Target, a precorrin-2 dehydrogenase/sirohydrochlorin ferrochelatase family protein from Enterococcus: MYPVLIEISHLQVLVVGGGRIASRKLTELIAAGSRPVVIAPKVSEKIREWADAGLVTLKQRDFCSGDTEAFDMVFIATDQPKVNDAVFSELRPGQLVNDTTVASRGNFMNLALVKKRAGTVGITTFGTDPATAKHWKEKINRLLADD

Starting design, a 94-residue minibinder: GYTIEELLELLAEASDKDDEEAMSEIYEELADIVDEDDEDKFDPSDEDALKKIQNVVKNGNKQAKQLLAMFFYEAMGDEGAAVLETIKKKVENN

Predicted starting complex, target first:
């Protein structure tokens, strides 16, 4: 893994899924200046509100083959393994992919963040030591409490 | 209410019975526990929790495995997904 910061406001971003996980991803994406397309047959009320406000483009239907072709960045975030498999199977090597339930299928990850007025600290142990990752987040958050 | 370890055991039991409604209800309880608590009660390195996780990874049906993965994500975000991959590799090597 190569740690980077990516400007995403100009990328075409797809989120496949409409539940809790998709909503969490969309919160961060919208805050980062993205206006994602969401494909899901059922969506949370929050996602509907974002669509009404023009913060996402909602396609309320099942995922279909070819739906990923126009996108630079794809989040696989459904509770249906068959849908997740179908999305993954059509992706090209050059697309940025995050699979929320099969991390080995993704090629990037979001970091745990400590956000402060002056800046942001990203934290990961790459899944090797979850206790340390949690401890670091708590310690850094306390250390920078007034920032 | 049930602990996370008890709910993981119940998930495995519901998986053995192919009880999809029970599995979904168990997931919702797991997700609610970690969603409301800033102080994370989930420690996947705890021996009891890890044993129950490994049982679902090894013996769970496809839906139980999916719900387990969703729970790891709810609890720990992308770091949780990476932790579950590490556990899966250890189960495969044993």
């Amino acid at each position: 893994m190569y740690p980077v910061l990516i400007e995403i406001s100009h990328l075409q971003v797809l989120v496949v899924g409409g539940g809790r996980i998709a909503s969490r991803k969309l919160t961060e994406l919208i805050a980062a200046g993205s206006r994602p397309v969401v494909i899901a047959p059922k969506v949370s009320e929050k996602i509907r509100e974002w669509a009404d406000a023009g913060l996402v483009t909602l396609k309320q239907r099942d995922f279909c083959s070819g739906d990923t072709e126009a996108f630079d960045m794809v989040f696989i975030a459904t509770d249906q393994p068959k849908v997740n498999d179908a999305v993954f199977s059509e992706l090209r090597p050059g697309q940025l992919v995050n699979d929320t339930t099969v991390a080995s299928r993704g090629n990037f990850m979001n970091l745990a963040l400590v956000k402060k007025r002056a800046g942001t600290v990203g934290i990961t142990t790459f899944g090797t030591d979850p206790a340390t990752a949690k401890h670091w987040k708590e310690k850094i958050n306390r250390l920078l409490a007034d920032d | 209410g049930y602990t996370i370890e008890e709910l993981l055991e119940l998930l495995a039991e519901a998986s053995d019975k192919d009880d999809e409604e029970a599995m979904s209800e168990i997931y919702e309880e797991l997700a609610d526990i970690v969603d409301e608590d800033d102080e994370d009660k989930f420690d996947p390195s705890d021996e009891d929790a890890l044993k129950k996780i490994q049982n679902v990874v090894k013996n769970g049906n496809k839906q139980a495995k999916q719900l387990l993965a969703m729970f790891f994500y709810e609890a720990m975000g992308d770091e949780g997904a990476a932790v579950l991959e590490t556990i899966k590799k250890k189960v495969e090597n044993n």

The target site included a basic helix bearing Arg20, Arg24 and Lys25, loops around Pro81 and Thr101, and a stretch from Thr124 to Pro130. The binder faced the basic helix with acidic side chains, laid its fourth helix across Ile21 and Thr101, and reached Thr124 with the start of its fifth. All structures and binding outcomes here were predicted computationally, not measured.

## Mutant 1: Tyr27→Leu

Tyr27→Leu, in the binder's second helix, decreased predicted affinity relative to the starting design. Neither side chain made a lasting contact with the target, and binder Ser24 even gained a hydrogen bond to target Asp79, so the contacts left the decrease unexplained.

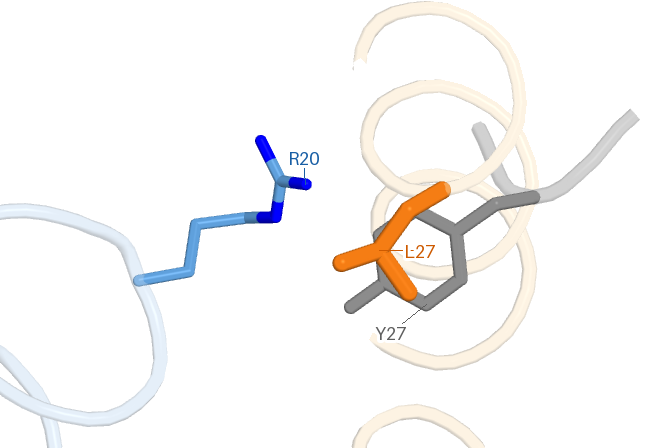
Tyr27→Leu near target Arg20, with the old side chain gray, the new one orange and target residues blue. In every panel, a dashed line is a polar contact in that particular model; some don't hold up in repeat predictions, and the text doesn't count them.

## Mutant 2: Ala31→Val and Glu79→Lys

Predicted affinity fell sharply with Ala31→Val and Glu79→Lys, and no reliable binding arrangement emerged. Binder Ala31 had rested against target Arg20, while Glu79 had hydrogen-bonded to target Thr124, Thr125 and the Gly127 backbone. Lysine cannot accept such bonds, although the bulkier valine may also have contributed.

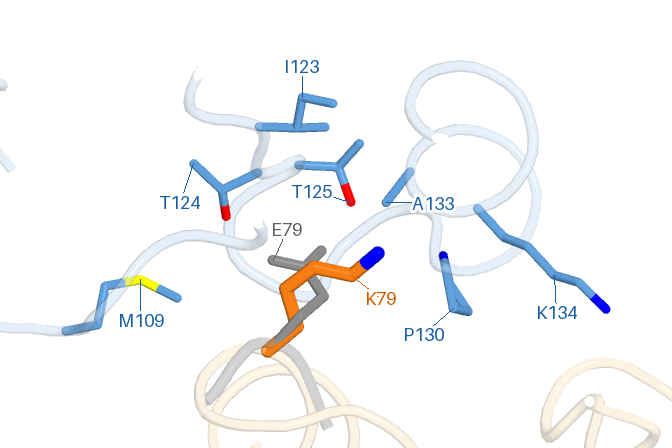
Glu79→Lys laid onto the earlier design's pose, near target Thr124, Thr125 and Lys134.

## Mutant 3: Gln66→Ser and Glu79→Asp

Gln66→Ser with Glu79→Asp produced a large decrease in predicted affinity. Binder Ser66 still touched target Pro81 but lost glutamine's hydrogen bond to Thr101. The binder's new Asp79 only grazed target Met109 and Thr124, suggesting that it had the charge but not the reach for glutamate's hydrogen bonds. Either shortening could have mattered.

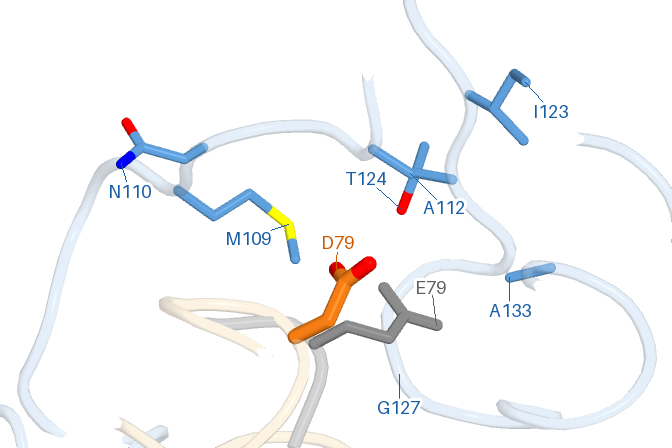
Glu79→Asp near target Met109, Thr124 and Gly127.

## Mutant 4: Glu85→Gln

Glu85→Gln, in the binder's fifth helix, lowered predicted affinity. Both side chains merely brushed target Ala103 and Ser104, and binder Glu79 lost contact with target Ala133. The missing charge may have mattered, but the contacts offered no clear cause.

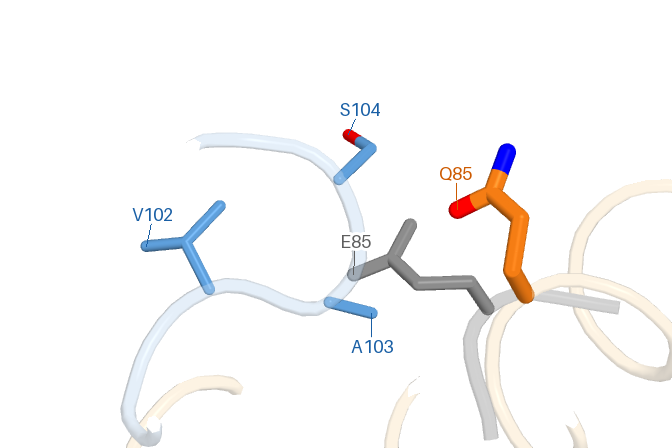
Glu85→Gln beside target Ala103 and Ser104.

## Mutant 5: Glu74→Phe and Glu79→Gln

Combining Glu74→Phe and Glu79→Gln decreased predicted affinity greatly and left the binder's placement uncertain. Binder Glu74 had formed a salt bridge with target Arg24, which phenylalanine cannot do. Glutamine kept Glu79's length but is a weaker hydrogen-bond acceptor. The two effects could not be separated.

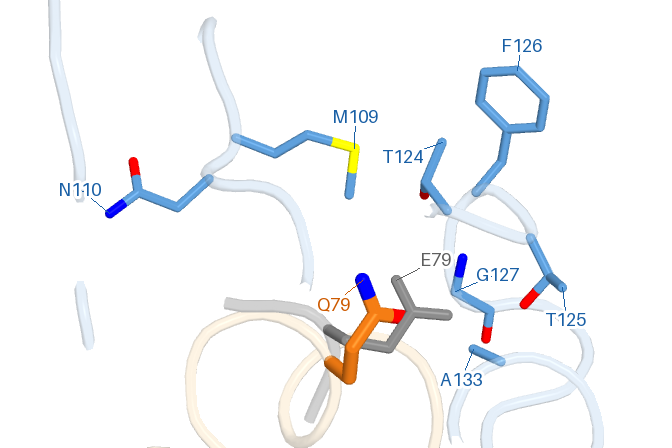
Glu79→Gln near target Thr124, Thr125 and Gly127.

## Mutant 6: Gln66→Asp and Tyr73→Lys

With Gln66→Asp and Tyr73→Lys, predicted affinity dropped steeply and the complex could not be modelled reliably. Binder Tyr73 had lain against target Ile21, Lys25 and Thr100. Lysine there would bring like charges together, as might Asp66 near target Asp79, so repulsion was plausible at either position.

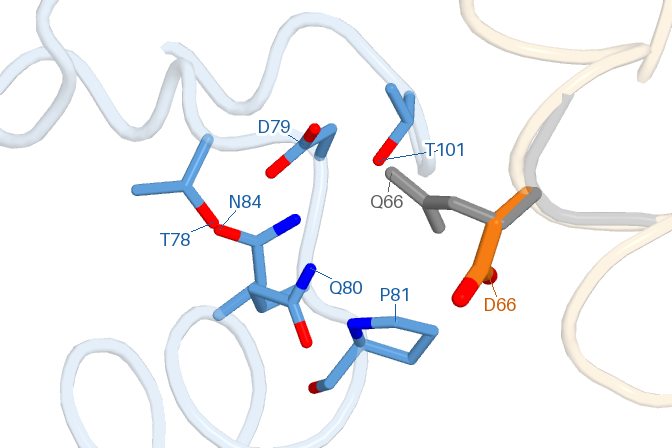
Gln66→Asp laid onto the earlier design's pose, near target Asp79, Pro81 and Thr101.

## Mutant 7: Ala81→Pro

Ala81→Pro left predicted affinity essentially unchanged. The proline sat early in the binder's fifth helix, where its ring is generally easier to accommodate, and lightly touched target Thr100 and Ala103. Some polar contacts disappeared elsewhere, including binder Asp35's salt bridge with target Arg20. The starting design remained the current lead.

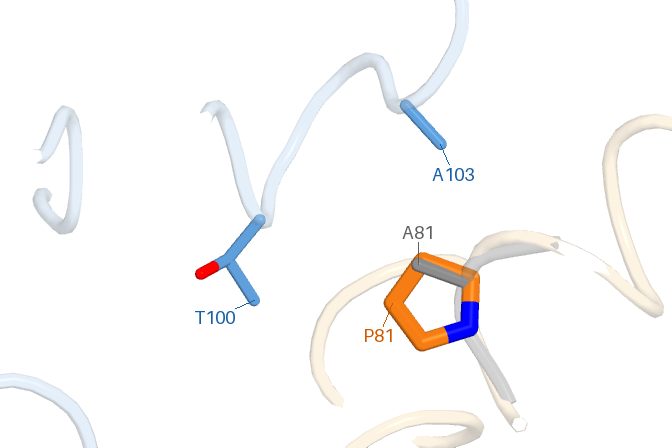
Ala81→Pro beside target Thr100 and Ala103.

## Mutant 8: Asp35→Phe and Ala69→Pro

A large decrease in predicted affinity followed Asp35→Phe and Ala69→Pro, with no dependable model of the complex. Phenylalanine removed the binder loop's charge partner for target Arg20. Ala69 had contacted target Thr101 from within the binder's fourth helix, which proline may have distorted.

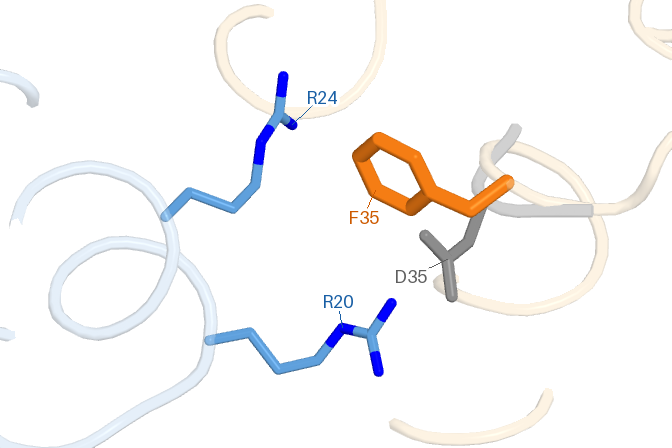
Asp35→Phe near target Arg20 and Arg24.

## Mutant 9: Lys62→Glu

Lys62→Glu, in the binder's fourth helix, increased predicted affinity. Glutamate kept the contact with target Pro81 but gave up lysine's salt bridge with target Asp85. Binder Glu74 also lost its bridge to target Arg24, and binder Asp40 came near the like-charged target Glu138. The contacts therefore did not explain the increase. This mutant became the current lead.

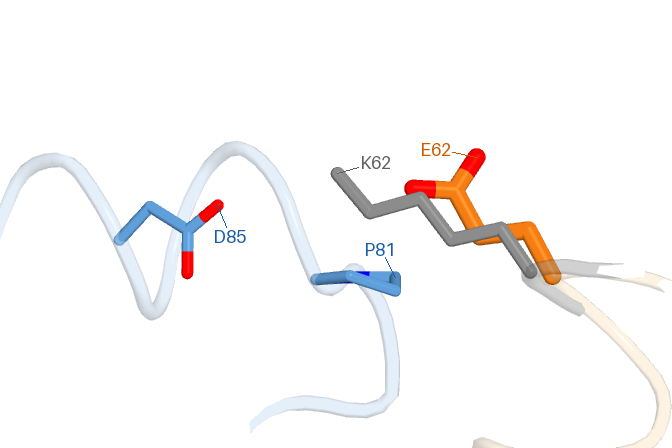
Lys62→Glu near target Pro81 and Asp85.

## Mutant 10: Ala82→Tyr

Predicted affinity held about level with Ala82→Tyr. Binder Ala82 had only skimmed the target, whereas tyrosine settled against target Met1, Ala103 and Met109. Binder Glu39 also approached target Glu138, possibly offsetting the added packing. The mutation was not kept at this stage.

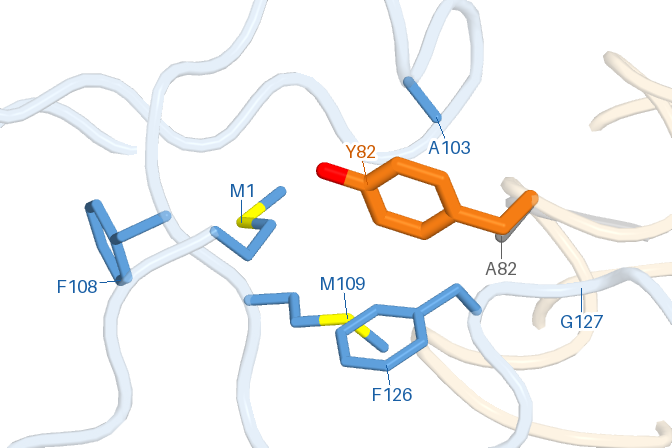
Ala82→Tyr among target Met1, Ala103 and Met109.

## Mutant 11: Glu79→Ser

Glu79→Ser decreased predicted affinity. Binder Ser79 touched target Pro130 but made none of glutamate's hydrogen bonds to Thr124, Thr125 and Gly127. As a single mutation, it gave direct evidence that this position mattered, probably because a long, charged acceptor suited those threonines and backbone groups.

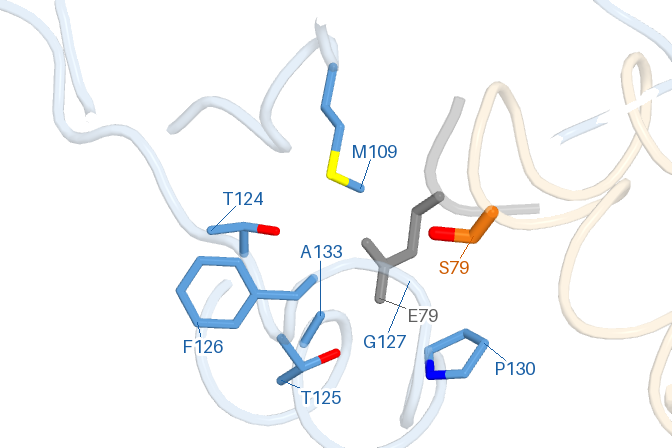
Glu79→Ser near target Thr124, Thr125, Gly127 and Pro130.

## Mutant 12: Ala82→Tyr and Val83→Tyr

Together, Ala82→Tyr and Val83→Tyr raised predicted affinity. Binder Tyr82 again met target Met1, Ala103 and Met109, now hydrogen-bonding to the Ala103 backbone. Tyr83 kept valine's contacts with target Gly127 and Pro130, added Thr128, and formed a backbone-to-backbone hydrogen bond with Gly127. Since Tyr82 alone had been neutral, Tyr83 appeared to make the difference, perhaps in cooperation with it. Both entered the current lead.

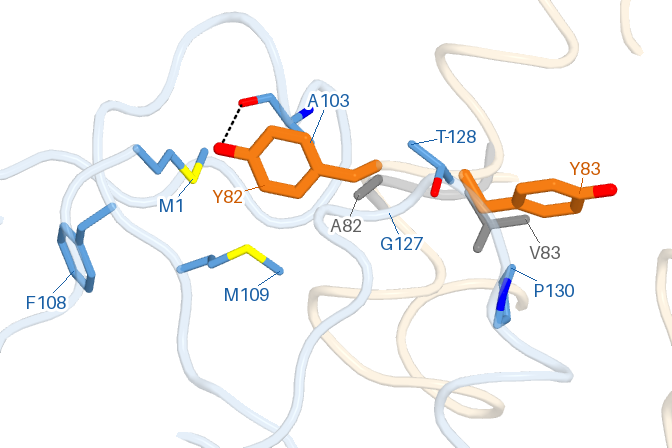
Ala82→Tyr and Val83→Tyr near target Ala103, Met109, Gly127 and Pro130.

## Mutant 13: Tyr73→Met and Glu79→Val

Tyr73→Met plus Glu79→Val cut predicted affinity sharply. Binder Met73 preserved the packing against target Ile21, Lys25 and Thr100 but lost the hydrogen bond to Lys25. Val79 retained only a contact with target Pro130. Losing glutamate's hydrogen bonds again was a likely contributor, though methionine's share was unknown.

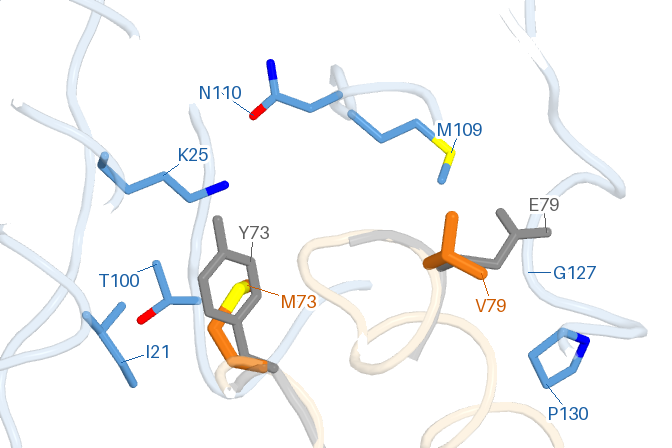
Tyr73→Met and Glu79→Val near target Ile21, Lys25, Thr100 and Pro130.

## Mutant 14: Glu85→Phe

Glu85→Phe alone caused a large decrease in predicted affinity. In the current lead, binder Glu85 hydrogen-bonded to target Ser104 and the Ala103 backbone, while phenylalanine only leaned against Ser104. Taken with the earlier decrease for glutamine, this suggested that the position preferred a carboxylate.

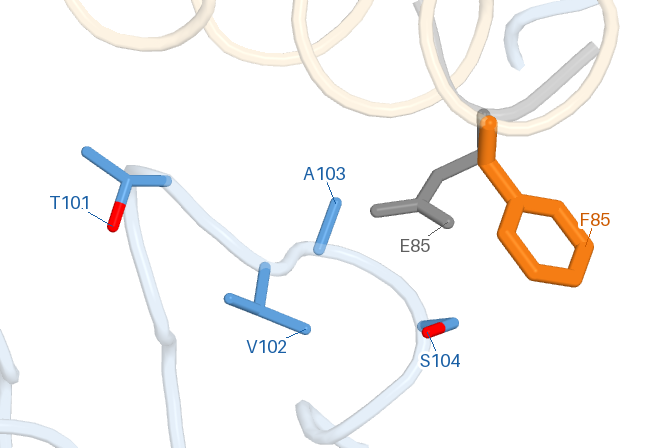
Glu85→Phe beside target Ala103 and Ser104.

## Mutant 15: Asp78→Asn

Asp78→Asn made little difference to predicted affinity and was not retained. This binder loop residue lost its salt bridge with target Lys25 but kept hydrogen bonds to Asn98 and the Asn110 backbone. Binder Glu74 meanwhile gained a bridge to target Arg20. The charge at position 78 seemed dispensable.

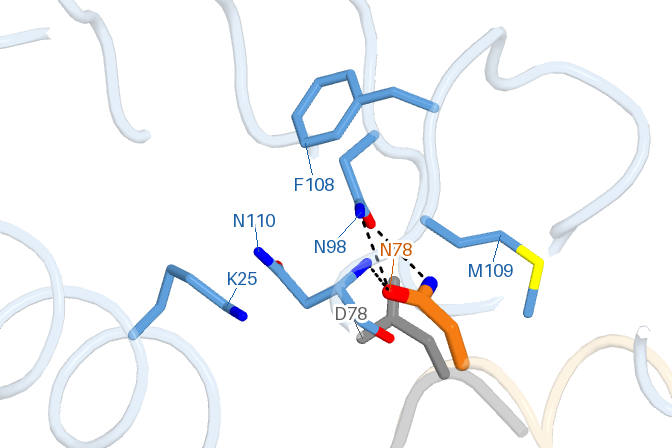
Asp78→Asn near target Lys25, Asn98 and Asn110.

## Mutant 16: Glu28→Lys and Glu36→Trp

Predicted affinity stayed much the same after Glu28→Lys and Glu36→Trp, so neither was kept. The binder glutamates had formed salt bridges with target Arg20 and Arg24, respectively. Lys28 made no persistent contact, and Trp36 only grazed Arg24. A new bridge from binder Glu74 to Arg20 may have compensated.

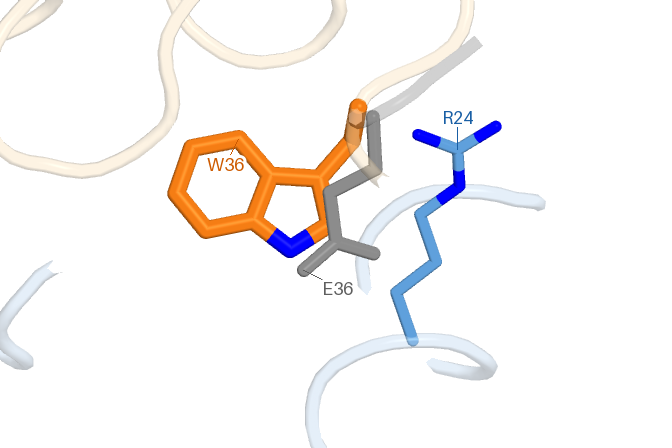
Glu36→Trp beside target Arg24.

## Mutant 17: Gln66→Asp and Ala69→Ile

Gln66→Asp with Ala69→Ile decreased predicted affinity substantially. Binder Gln66 had hydrogen-bonded to target Thr101 and the Thr78 backbone, whereas aspartate kept only a faint contact with the like-charged target Asp79. Ile69 still met Thr101, but binder Glu62 lost contact with target Pro81. Charge repulsion, isoleucine's bulk or both could have been responsible.

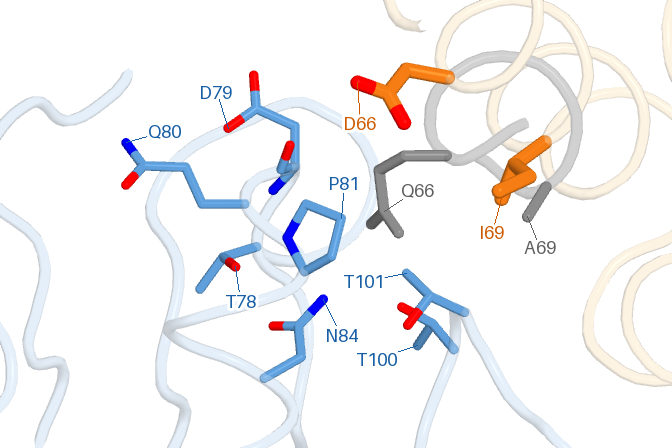
Gln66→Asp and Ala69→Ile near target Asp79, Pro81 and Thr101.

## Mutant 18: Gln66→Thr and Ala81→Pro

Predicted affinity increased with Gln66→Thr and Ala81→Pro. Binder Thr66 gave up glutamine's hydrogen bonds but nestled against target Asp79 and Thr101, while the binder's Pro81 now rested on target Thr100. Binder Tyr27 gained contact with target Arg20, and binder Glu79 bonded to the target's Phe126 backbone, although binder Tyr73 and Asp78 lost hydrogen bonds. Proline had been neutral in the starting design and threonine was never tested alone, so neither could be credited separately. Both were kept.

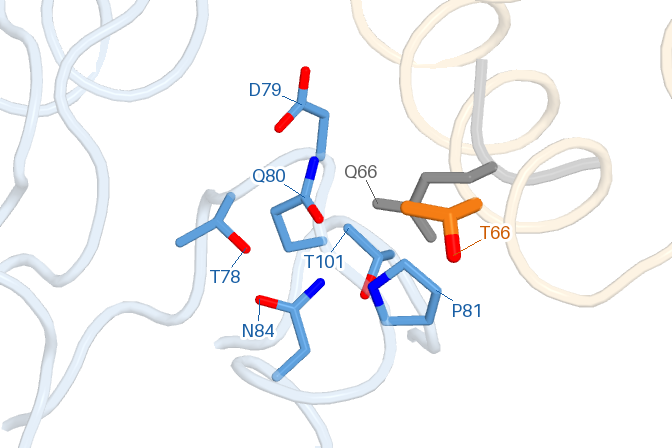
Gln66→Thr near target Asp79, Pro81 and Thr101.

## The resulting design

Mutant 18 was the best design overall, carrying Lys62→Glu, Gln66→Thr, Ala81→Pro, Ala82→Tyr and Val83→Tyr. Its predicted affinity was far above the starting design's, and its interface was modelled with confidence.

Final sequence: GYTIEELLELLAEASDKDDEEAMSEIYEELADIVDEDDEDKFDPSDEDALKKIQNVVKNGNEQAKTLLAMFFYEAMGDEGPYYLETIKKKVENN

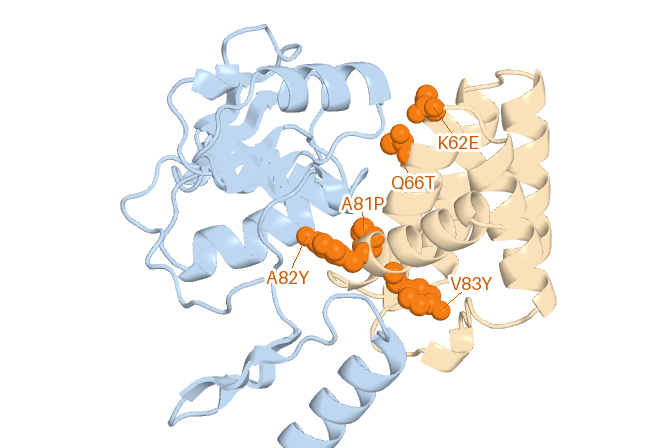
The whole final complex, with the target pale blue, the binder pale orange and side chains that differ from the start as orange spheres.

## What the predictions favored

The predictions favored glutamate at binder position 79, hydrogen-bonded to the target loop beginning at Thr124. Every mutant replacing it had lower predicted affinity, though only serine was tested alone. They also favored glutamate at binder 85, facing target Ala103 and Ser104, and tyrosines at 82 and 83, spanning the target surface from Met109 to Pro130.

Along the binder's fourth helix, the preferred design had glutamate at 62, compact neutral residues at 66 and 69 against target Thr101, and Met70 and Tyr73 over target Ile21. Proline fitted at binder 81, near the next helix's start. Acidic binder residues surrounded the target's basic helix, but the salt bridges from positions 28, 36 and 78 appeared expendable.

The clearest changes to avoid were replacing binder Glu79 or Glu85, or exchanging Tyr27 for leucine. Aspartate at binder 66, proline or isoleucine at 69, and lysine or methionine at 73 were also suspect, although each had been tested only alongside another mutation.